# A nanobody against 2-C-methyl-D-erythritol 2,4-cyclodiphosphate synthase

The target is chloroplastic 2-C-methyl-D-erythritol 2,4-cyclodiphosphate synthase from Streptophytina.

Target sequence: MATSSTQLLLSSSSLFHSQITKKPFLLPATKIGVWRPKKSLSLSCRPSASVSAASSAVDVNESVTSEKPTKTLPFRIGHGFDLHRLEPGYPLIIGGIVIPHDRGCEAHSDGDVLLHCVVDAILGALGLPDIGQIFPDSDPKWKGAASSVFIKEAVRLMDEAGYEIGNLDATLILQRPKISPHKETIRSNLSKLLGADPSVVNLKAKTHEKVDSLGENRSIAAHTVILLMKK

Starting nanobody, numbered sequentially: QVQLVETGGGLVQPGGSLRLSCTASGFTFSIHHMTWYRQAPGKQRELVAVIAAVLGSTNYTDSVRGRFTISRDNTKNMVYLQMNSLKPEDTAVYYCNVIGLDSWGQGTQVTVSS

The predicted pose of the binder on its target:
């Protein structure tokens, strides 16, 4: 897997498919627990790194830090969204936690839609470029990196800008597996990664009522809204 | 260039134990999730275990849960698979792999037979 690709950007450098008798592991030896045939994780399930649409993060960082007196707000709002294809043979990682399931994200990154959208929400609240611009796949430092690393860097940028987390509300959208057994573990892990009190981190999970790729267990998505507070 | 080198396989009797090691280079090991896969003769490669970067969350395929333990050492760029209570159906070539990078080593053969 010369990877071609995954994501990250940070410092350096996180299922499966067991045959579940009632609990599919990430890639059990089902008839489907199939290794994808060499095709790189480039973009069959566009990693949330699909955000890599544009410019080099280096140039952007320098511009942001040097440019302008800005309006200082006591609060700032950010929103993030991410969607990945689900395919047999890949681990399902959500919130940095490996979730037992017969499918996972085929992606150049770890496919963690929740962490990707949280990163974008933080960056958006700060007025910074999105995850793909700051953590481009073209940078070997970030390619393939665990999304937990992107969270740590987003938090560092937030602290540098003089903000801290007020509260965060995230929604996962997926038909399967059931998230309720894992919600508290995911929420706790997310709180630890963010350095935030668990009472300000909320996680909801919904199906898509069997509509479209989300409802047909062919993709997974997440939305996040975050409020930042000036320190 | 990403390189993954698996060692520690061998022939063992049912009920025995083996510890597999994987040495990784060519990428920043500490920030990547690591996995073990296995492929038995005539079967497709299957994921056995995953260990996440950063907080170290682990998970296993059901057939090995409770018997196998994945761990990592970021100072040595190594990932391990401790395999206890081995069964004939664990016979396979075992590979370590990095999520998000498309690179495979030659694997290490584990054979469990009386």
């Amino acid at each position: 897997m010369a990877t071609s690709s995954t994501q990250l950007l940070l410092s350096s450098s996180s299922l499966f498919h067991s045959q579940i008798t009632k609990k599919p592991f990430l890639l059990p030896a089902t008839k489907i627990g199939v290794w994808r045939p060499k095709k790189s994780l480039s973009l069959s399930c566009r990693p949330s790194a699909s955000v890599s649409a544009a410019s080099s993060a280096v140039d952007v960082n320098e511009s942001v830090t040097s440019e302008k007196p800005t309006k200082t707000l006591p609060f700032r709002i950010g929103h993030g969204f991410d969607l990945h294809r689900l395919e047999p043979g890949y681990p399902l990682i959500i919130g940095g936690i490996v979730i037992p399931h017969d499918r996972g994200c085929e992606a150049h990154s770890d496919g963690d839609v929740l962490l990707h959208c949280v990163v974008d929400a933080i960056l958006g609240a700060l007025g910074l470029p999105d995850i793909g611009q700051i953590f481009p796949d073209s940078d070997p430092k970030w390619k393939g990196a665990a999304s937990s690393v992107f969270i740590k860097e987003a938090v560092r940028l937030m602290d540098e800008a003089g903000y801290e987390i007020g509260n965060l509300d995230a929604t996962l959208i997926l038909q399967r597996p059931k998230i309720s057994p894992h919600k508290e573990t995911i929420r706790s892990n997310l709180s630890k990664l963010l350095g935030a009190d668990p009472s300000v981190v909320n996680l909801k999970a919904k199906t898509h009522e069997k509509v479209d790729s989300l409802g047909e267990n062919r993709s997974i998505a997440a939305h996040t809204v975050i409020l930042l507070m000036k320190k | 260039q990403v390189q993954l080198v698996e060692t520690g396989g061998g022939l063992v009797q049912p009920g025995g134990s083996l510890r597999l090691s994987c040495t990784a280079s060519g990428f920043t090991f500490s920030i990547h999730h690591m996995t073990w896969y296995r492929q038995a003769p005539g079967k497709q490669r299957e994921l056995v275990a995953v260990i996440a970067a950063v907080l170290g969350s682990t998970n296993y395929t059901d057939s090995v849960r409770g018997r196998f333990t994945i761990s990592r050492d970021n100072t040595k760029n190594m990932v391990y698979l401790q395999m206890n209570s081995l069964k004939p159906e664990d016979t396979a070539v075992y590979y370590c792999n990095v999520i998000g990078l498309d690179s495979w080593g030659q694997g290490t053969q584990v054979t469990v037979s009386s």

Every structure and every effect on binding described here is a computational prediction, not a measurement.

## I51P + G100Y + D102G

With I51P + G100Y + D102G, the nanobody is predicted to bind worse than the starting design. In CDR3, Gly100 only grazes the target, whereas Tyr100 lies against target Tyr90, Ser109, Asp110 and Gly144 and adds backbone hydrogen bonds. Positions 51 and 102 make no lasting contact before or after. The nanobody docks differently, and its new contacts do not explain the loss.

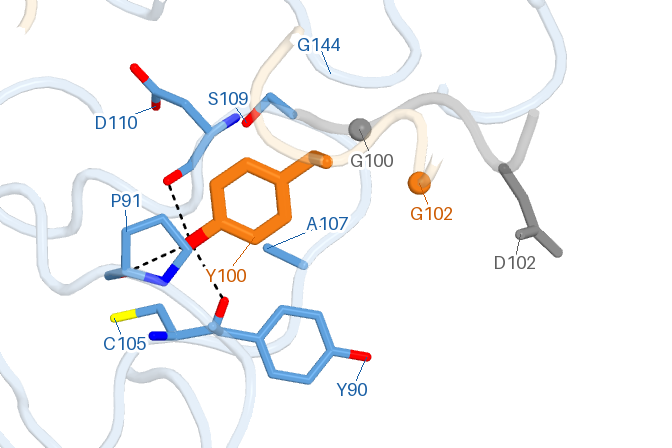
G100Y + D102G near target Tyr90, Ser109, Asp110 and Gly144, with old side chains gray, new ones orange and target residues blue. Each close-up shows one of several predicted models, with close polar atoms joined by dashes; the text follows the consensus of the predictions, so the two can differ.

## A53L

A53L brings a predicted gain in binding. In CDR2, alanine hardly reaches target Ala146, while leucine rests against it. The added nonpolar contact plausibly outweighs two losses: the hydrogen bond from binder His32 to target Lys143, and binder Leu55's contact with target Leu193. This design becomes the current lead.

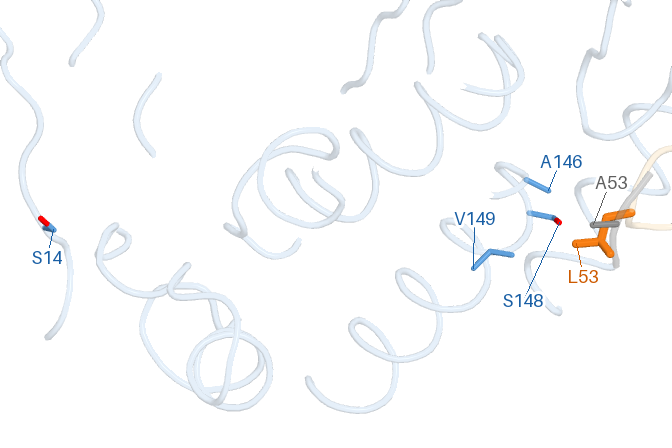
A53L beside target Ala146, Ser148 and Val149.

## H33F + L55R + G100H

Where H33F + L55R + G100H is introduced, predicted affinity slips. In CDR1, Phe33 keeps histidine's contacts and adds target Val98, but cannot hydrogen-bond to target Asp110. Arg55 gives up leucine's contact with target Asn189, while His100 gains target Tyr90 and Ser109. No single mutation can be blamed.

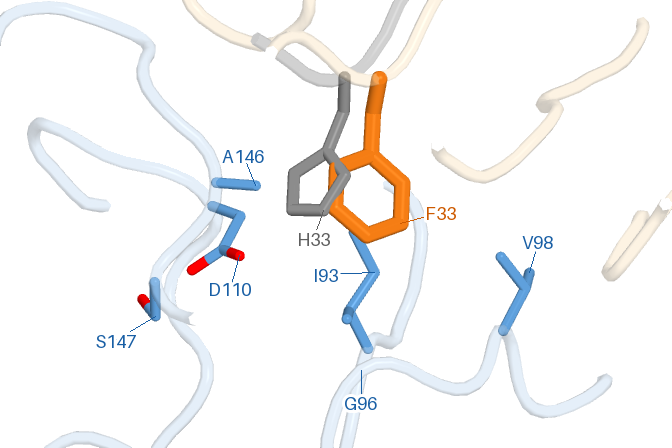
H33F among target Ile93, Val98, Asp110 and Ala146.

## I31V + L53Y + G100T

I31V + L53Y + G100T is predicted to bind far more loosely than the current lead. Val31 loses isoleucine's contacts with target Ala145 and Val149 and its backbone hydrogen bond to Ala146. Tyr53 leaves target Ala146 for Ser148. Thr100 gains a hydrogen bond to target Gly144, which apparently cannot offset the weakened hold around Ala146.

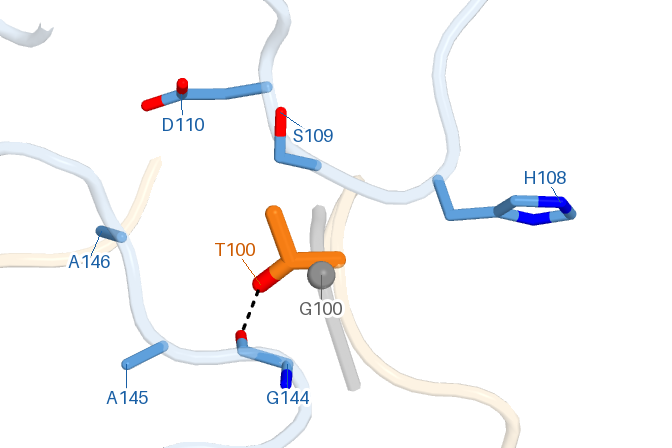
G100T near target Ser109, Asp110 and Gly144, with the old binder laid onto the new pose.

## A52L

Carrying A52L, the nanobody is expected to bind less readily. The small CDR2 alanine skims target Gly96 and Val98, whereas leucine presses against Ile93, Ile97 and Val98. Binder His33 meanwhile loses target Ile93, so the larger side chain may gain its contacts by displacing a neighbor.

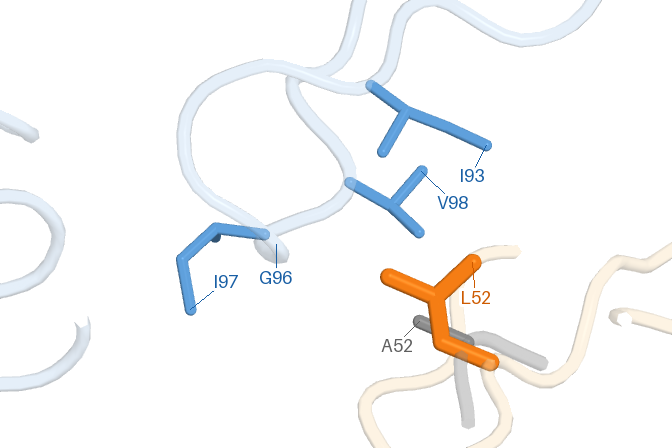
A52L facing target Ile93, Gly96, Ile97 and Val98.

## I31R + H33Y + I99V

With I31R + H33Y + I99V, the nanobody is predicted to bind better. Arg31 loses target Ala145 but keeps Val149 and the backbone bond to Ala146, and its long, polar side chain adds a hydrogen bond to the backbone of target Lys141. Tyr33 retains histidine's neighbors without the bond to target Asp110, and Val99 keeps Asp110 but releases Pro91. The new hydrogen bond may help, though the credit cannot be divided. All three mutations pass into the current lead.

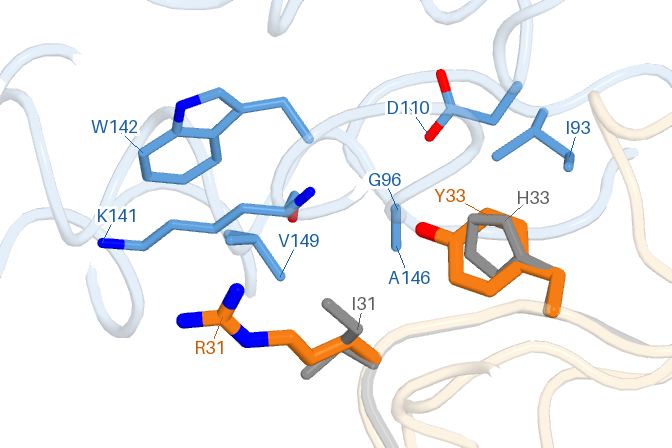
I31R + H33Y near target Ile93, Asp110, Lys141, Ala146 and Val149, with the old binder laid onto the new pose.

## Y33N

Y33N makes essentially no difference to predicted binding. Asparagine stays against target Ile93 and exchanges the ring's contacts with Asp110 and Ala146 for a hydrogen bond to Asp110. Polar contact seems to compensate for lost bulk. The current lead keeps Tyr33.

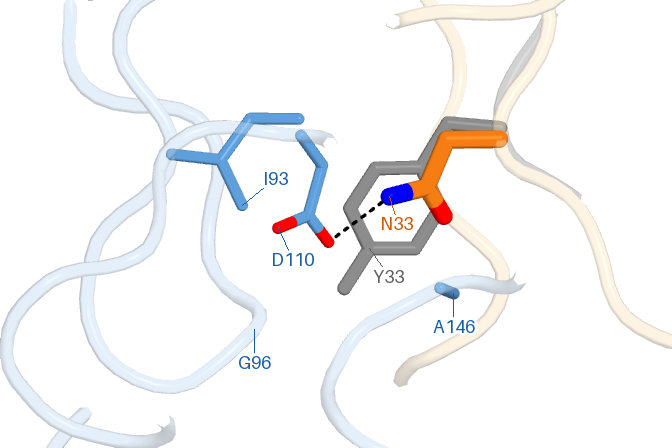
Y33N beside target Ile93, Asp110 and Ala146.

## V99G

Where V99G is introduced, predicted affinity falls. Valine lies against target Asp110, while glycine only brushes Gly144. In the resettled complex, binder His32 loses target Ala145 and binder Tyr33 loses Ala146, although other contacts form. A side chain at 99 may help seat the neighboring CDR1 loop.

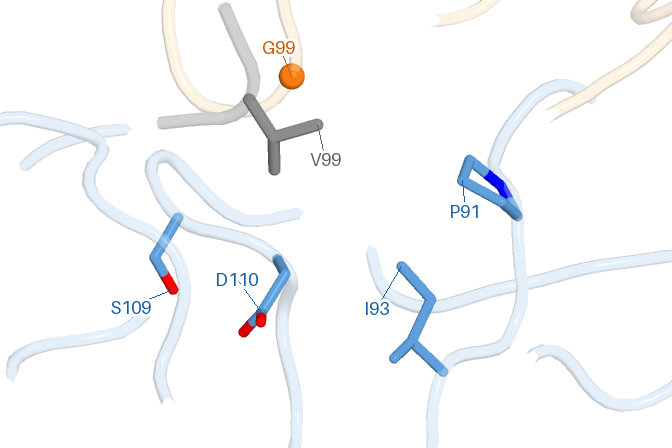
V99G near target Pro91, Ile93 and Asp110.

## H32Q

H32Q is predicted to bind far more loosely than the current lead. Glutamine preserves both the contact with target Gly144 and the hydrogen bond to its backbone, but loses Ala145. Binder Leu47 also leaves target Tyr90. Histidine's flat ring may fit this loop better than a flexible amide, though the penalty is large for so few lost contacts.

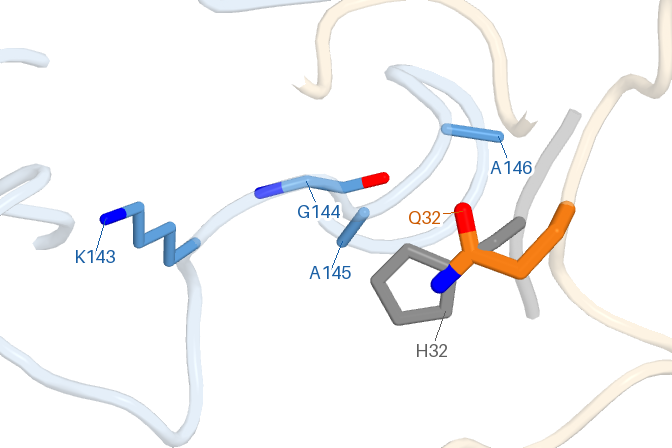
H32Q against the target loop from Lys143 to Ala146.

## R31Y + H32N + S57T

Carrying R31Y + H32N + S57T, the nanobody is expected to bind much less readily. Tyr31 retains none of arginine's contacts, and Asn32 moves from target Gly144 and Ala145 to Ala146 and Ser148. In CDR2, Thr57 loses serine's hydrogen bond to the backbone of target Val98. Several anchors fail together, which probably accounts for the size of the loss.

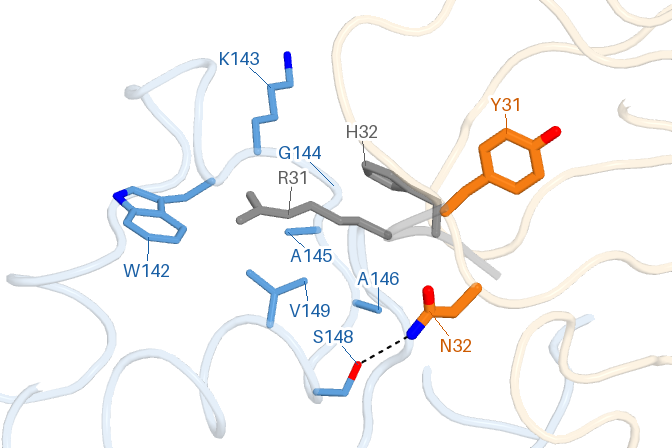
R31Y + H32N near target Gly144, Ala145, Ala146 and Ser148.

## R31I + V54D + D102S

With R31I + V54D + D102S, the nanobody is predicted to bind about equally well. Ile31 trades the hydrogen bond to target Lys141 for contact with Ala145. In CDR2, Asp54 loses valine's contact with target Ile97 and finds no steady partner, and position 102 stays off the interface. New contacts from binder Tyr33 to target Gly96 and Val98 may balance the losses. The current lead stands.

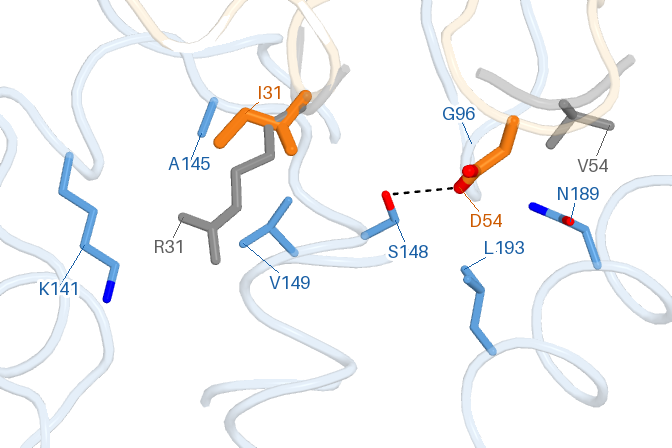
R31I + V54D near target Lys141, Ala145, Ser148, Val149 and Asn189.

## V50M

V50M brings a large predicted loss in binding. At the start of CDR2, methionine keeps valine's contacts with target Pro91 and Val98 and adds Ile93. However, binder Val54 loses target Ile97 and binder Leu101 loses Gly144. As at position 52, extra bulk against this hydrophobic patch seems to unseat other parts of the interface.

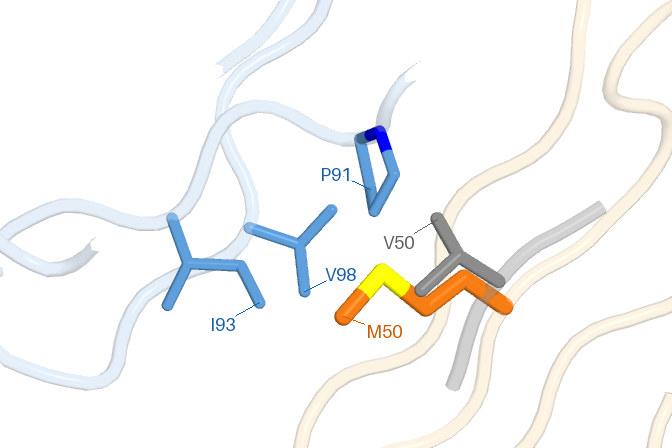
V50M against target Pro91, Ile93 and Val98.

## Y33Q + L53M

Where Y33Q + L53M is introduced, predicted affinity drops sharply. Gln33 keeps tyrosine's contacts with target Ile93 and Ala146 and hydrogen-bonds to Asp110. Met53 keeps target Ala146 and adds Val149. These contacts do not explain the result, although both side chains are flexible and may be costly to hold in place.

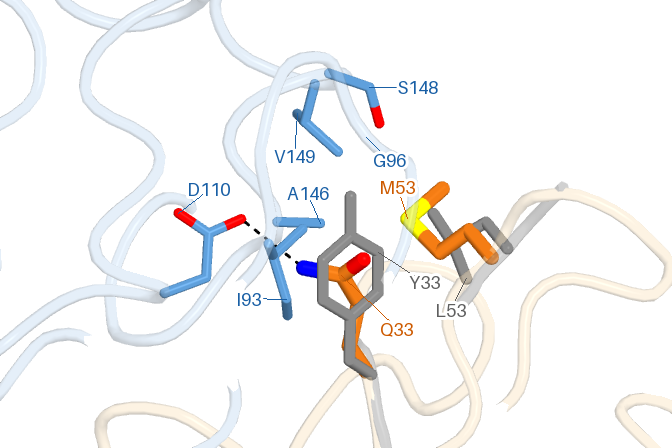
Y33Q + L53M among target Ile93, Asp110, Ala146 and Val149.

## R31Y

R31Y is predicted to bind more loosely than the current lead. Tyrosine keeps target Val149 and the backbone bond to Ala146, and gains Ala145, but loses the hydrogen bond to Lys141. Isoleucine makes the same exchange in a design with no predicted penalty, so the ring's shape may matter as well as the missing bond.

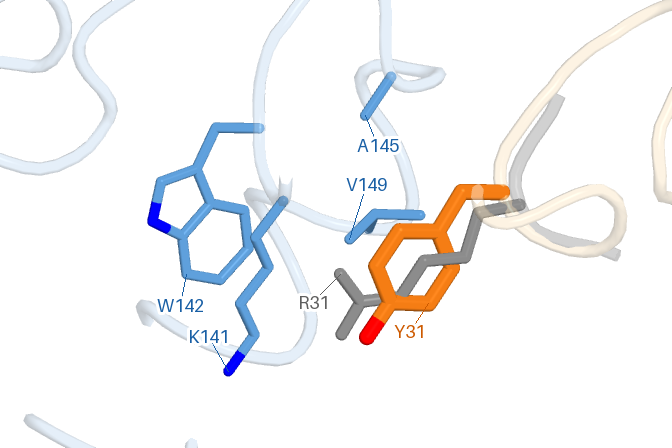
R31Y near target Lys141, Trp142, Ala145 and Val149.

## Y33R + N59G + L101I

Carrying Y33R + N59G + L101I, the nanobody is expected to bind far less readily. The mutations replace Tyr33 against target Ile93, Asp110 and Ala146, Asn59 against Val98 and Pro100, and Leu101 against Lys143 and Gly144. No reliable docking arrangement emerges, so the new contacts are unknown.

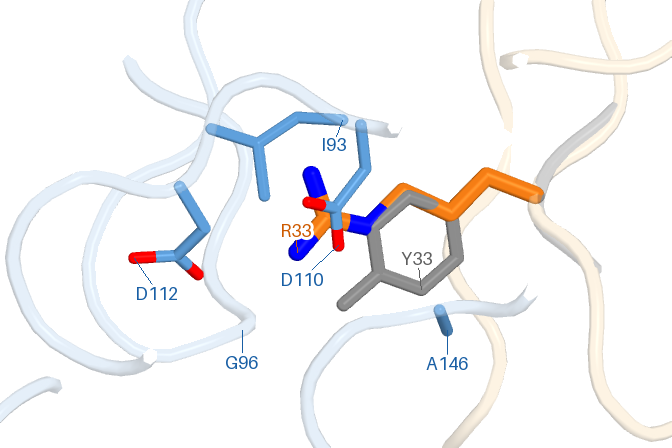
Y33R near target Ile93, Asp110 and Ala146, with the variant laid onto the earlier design's pose.

## R31T + Y33K

With R31T + Y33K, the nanobody is predicted to bind far worse, and its placement is again uncertain. Threonine is probably too short to reach target Lys141 as arginine does. Lysine might seem a natural partner for target Asp110, but the site also borders nonpolar Ile93 and Ala146, where a charge could be costly to bury.

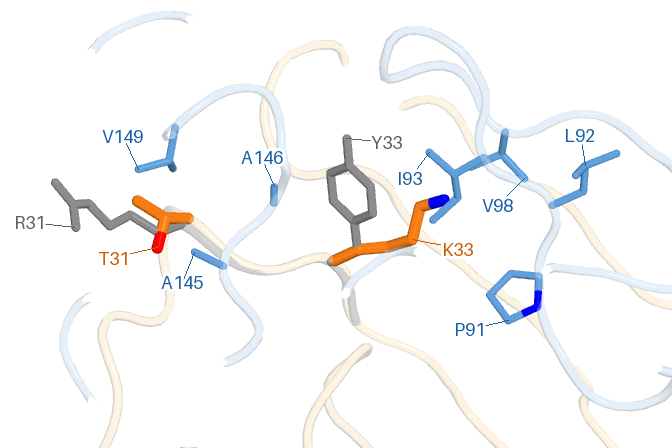
R31T + Y33K near target Ile93, Ala145, Ala146 and Val149, with the variant laid onto the earlier design's pose.

## Y33N + V54D

Y33N + V54D brings a predicted gain in binding. Asn33 again touches target Ile93 and hydrogen-bonds to Asp110. Asp54 leaves valine's partner, target Ile97, to lie against Gly96 and Asn189 and hydrogen-bond to Ser148. Binder Leu55 takes over Ile97, and binder Val99 gains Ile93.

Y33N alone is neutral, so the predicted gain needs Asp54. Yet Asp54 finds no partner in the earlier design containing Tyr33, which suggests that the smaller Asn33 lets CDR2 settle within reach of the target. Both mutations are kept.

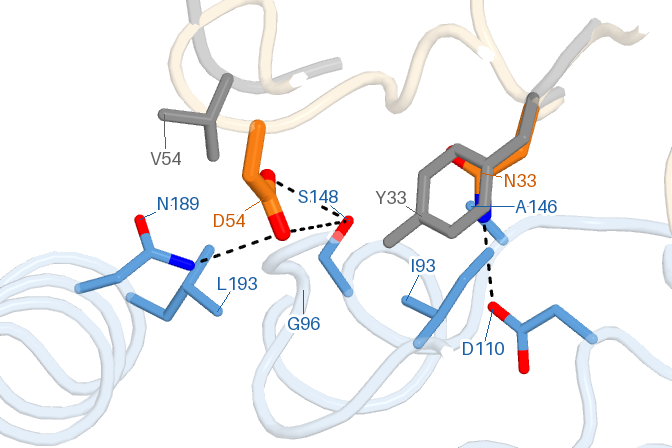
Y33N + V54D near target Ile93, Gly96, Asp110, Ser148 and Asn189.

## What the predictions favor

The best design carries I31R + H33N + A53L + V54D + I99V. It has a confidently modelled interface and is predicted to bind far better than the starting nanobody.

Final sequence: QVQLVETGGGLVQPGGSLRLSCTASGFTFSRHNMTWYRQAPGKQRELVAVIALDLGSTNYTDSVRGRFTISRDNTKNMVYLQMNSLKPEDTAVYYCNVVGLDSWGQGTQVTVSS

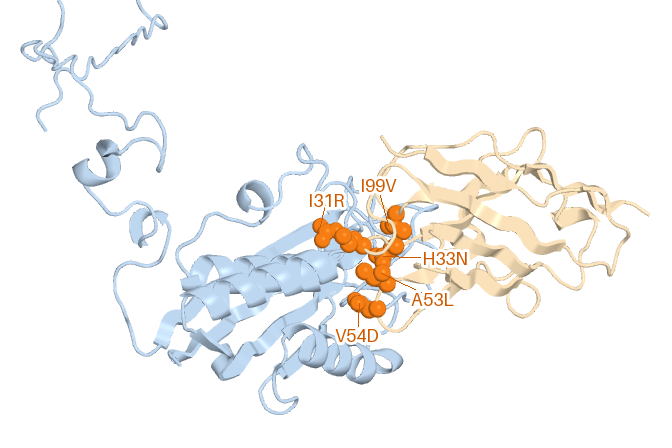
The final complex, with the target pale blue, the binder pale orange and side chains that differ from the start as orange spheres.

Along the target loop from Lys141 to Ala146, the predictions favor hydrogen bonds to the backbone and closely fitted side chains. Binder His32 appears especially important. Arginine suits position 31, where isoleucine also seems tolerated, and leucine at 53 covers target Ala146.

At binder position 33, between target Ile93 and Asp110, either tyrosine or asparagine serves. Asparagine does best with aspartate at 54, which bonds to target Ser148. Against the hydrophobic patch of target Pro91, Ile93 and Val98, the predictions favor modest binder side chains: valine at 50 and 99, and alanine at 52.

They disfavor extra bulk at binder positions 50 and 52, tyrosine at 31, glutamine at 32 and glycine at 99. Long polar or basic residues at 33, and replacements for Gly100, appear only in combinations predicted to bind worse, so they warrant caution. On this surface, an added contact tends to help only when the rest of the interface stays well seated.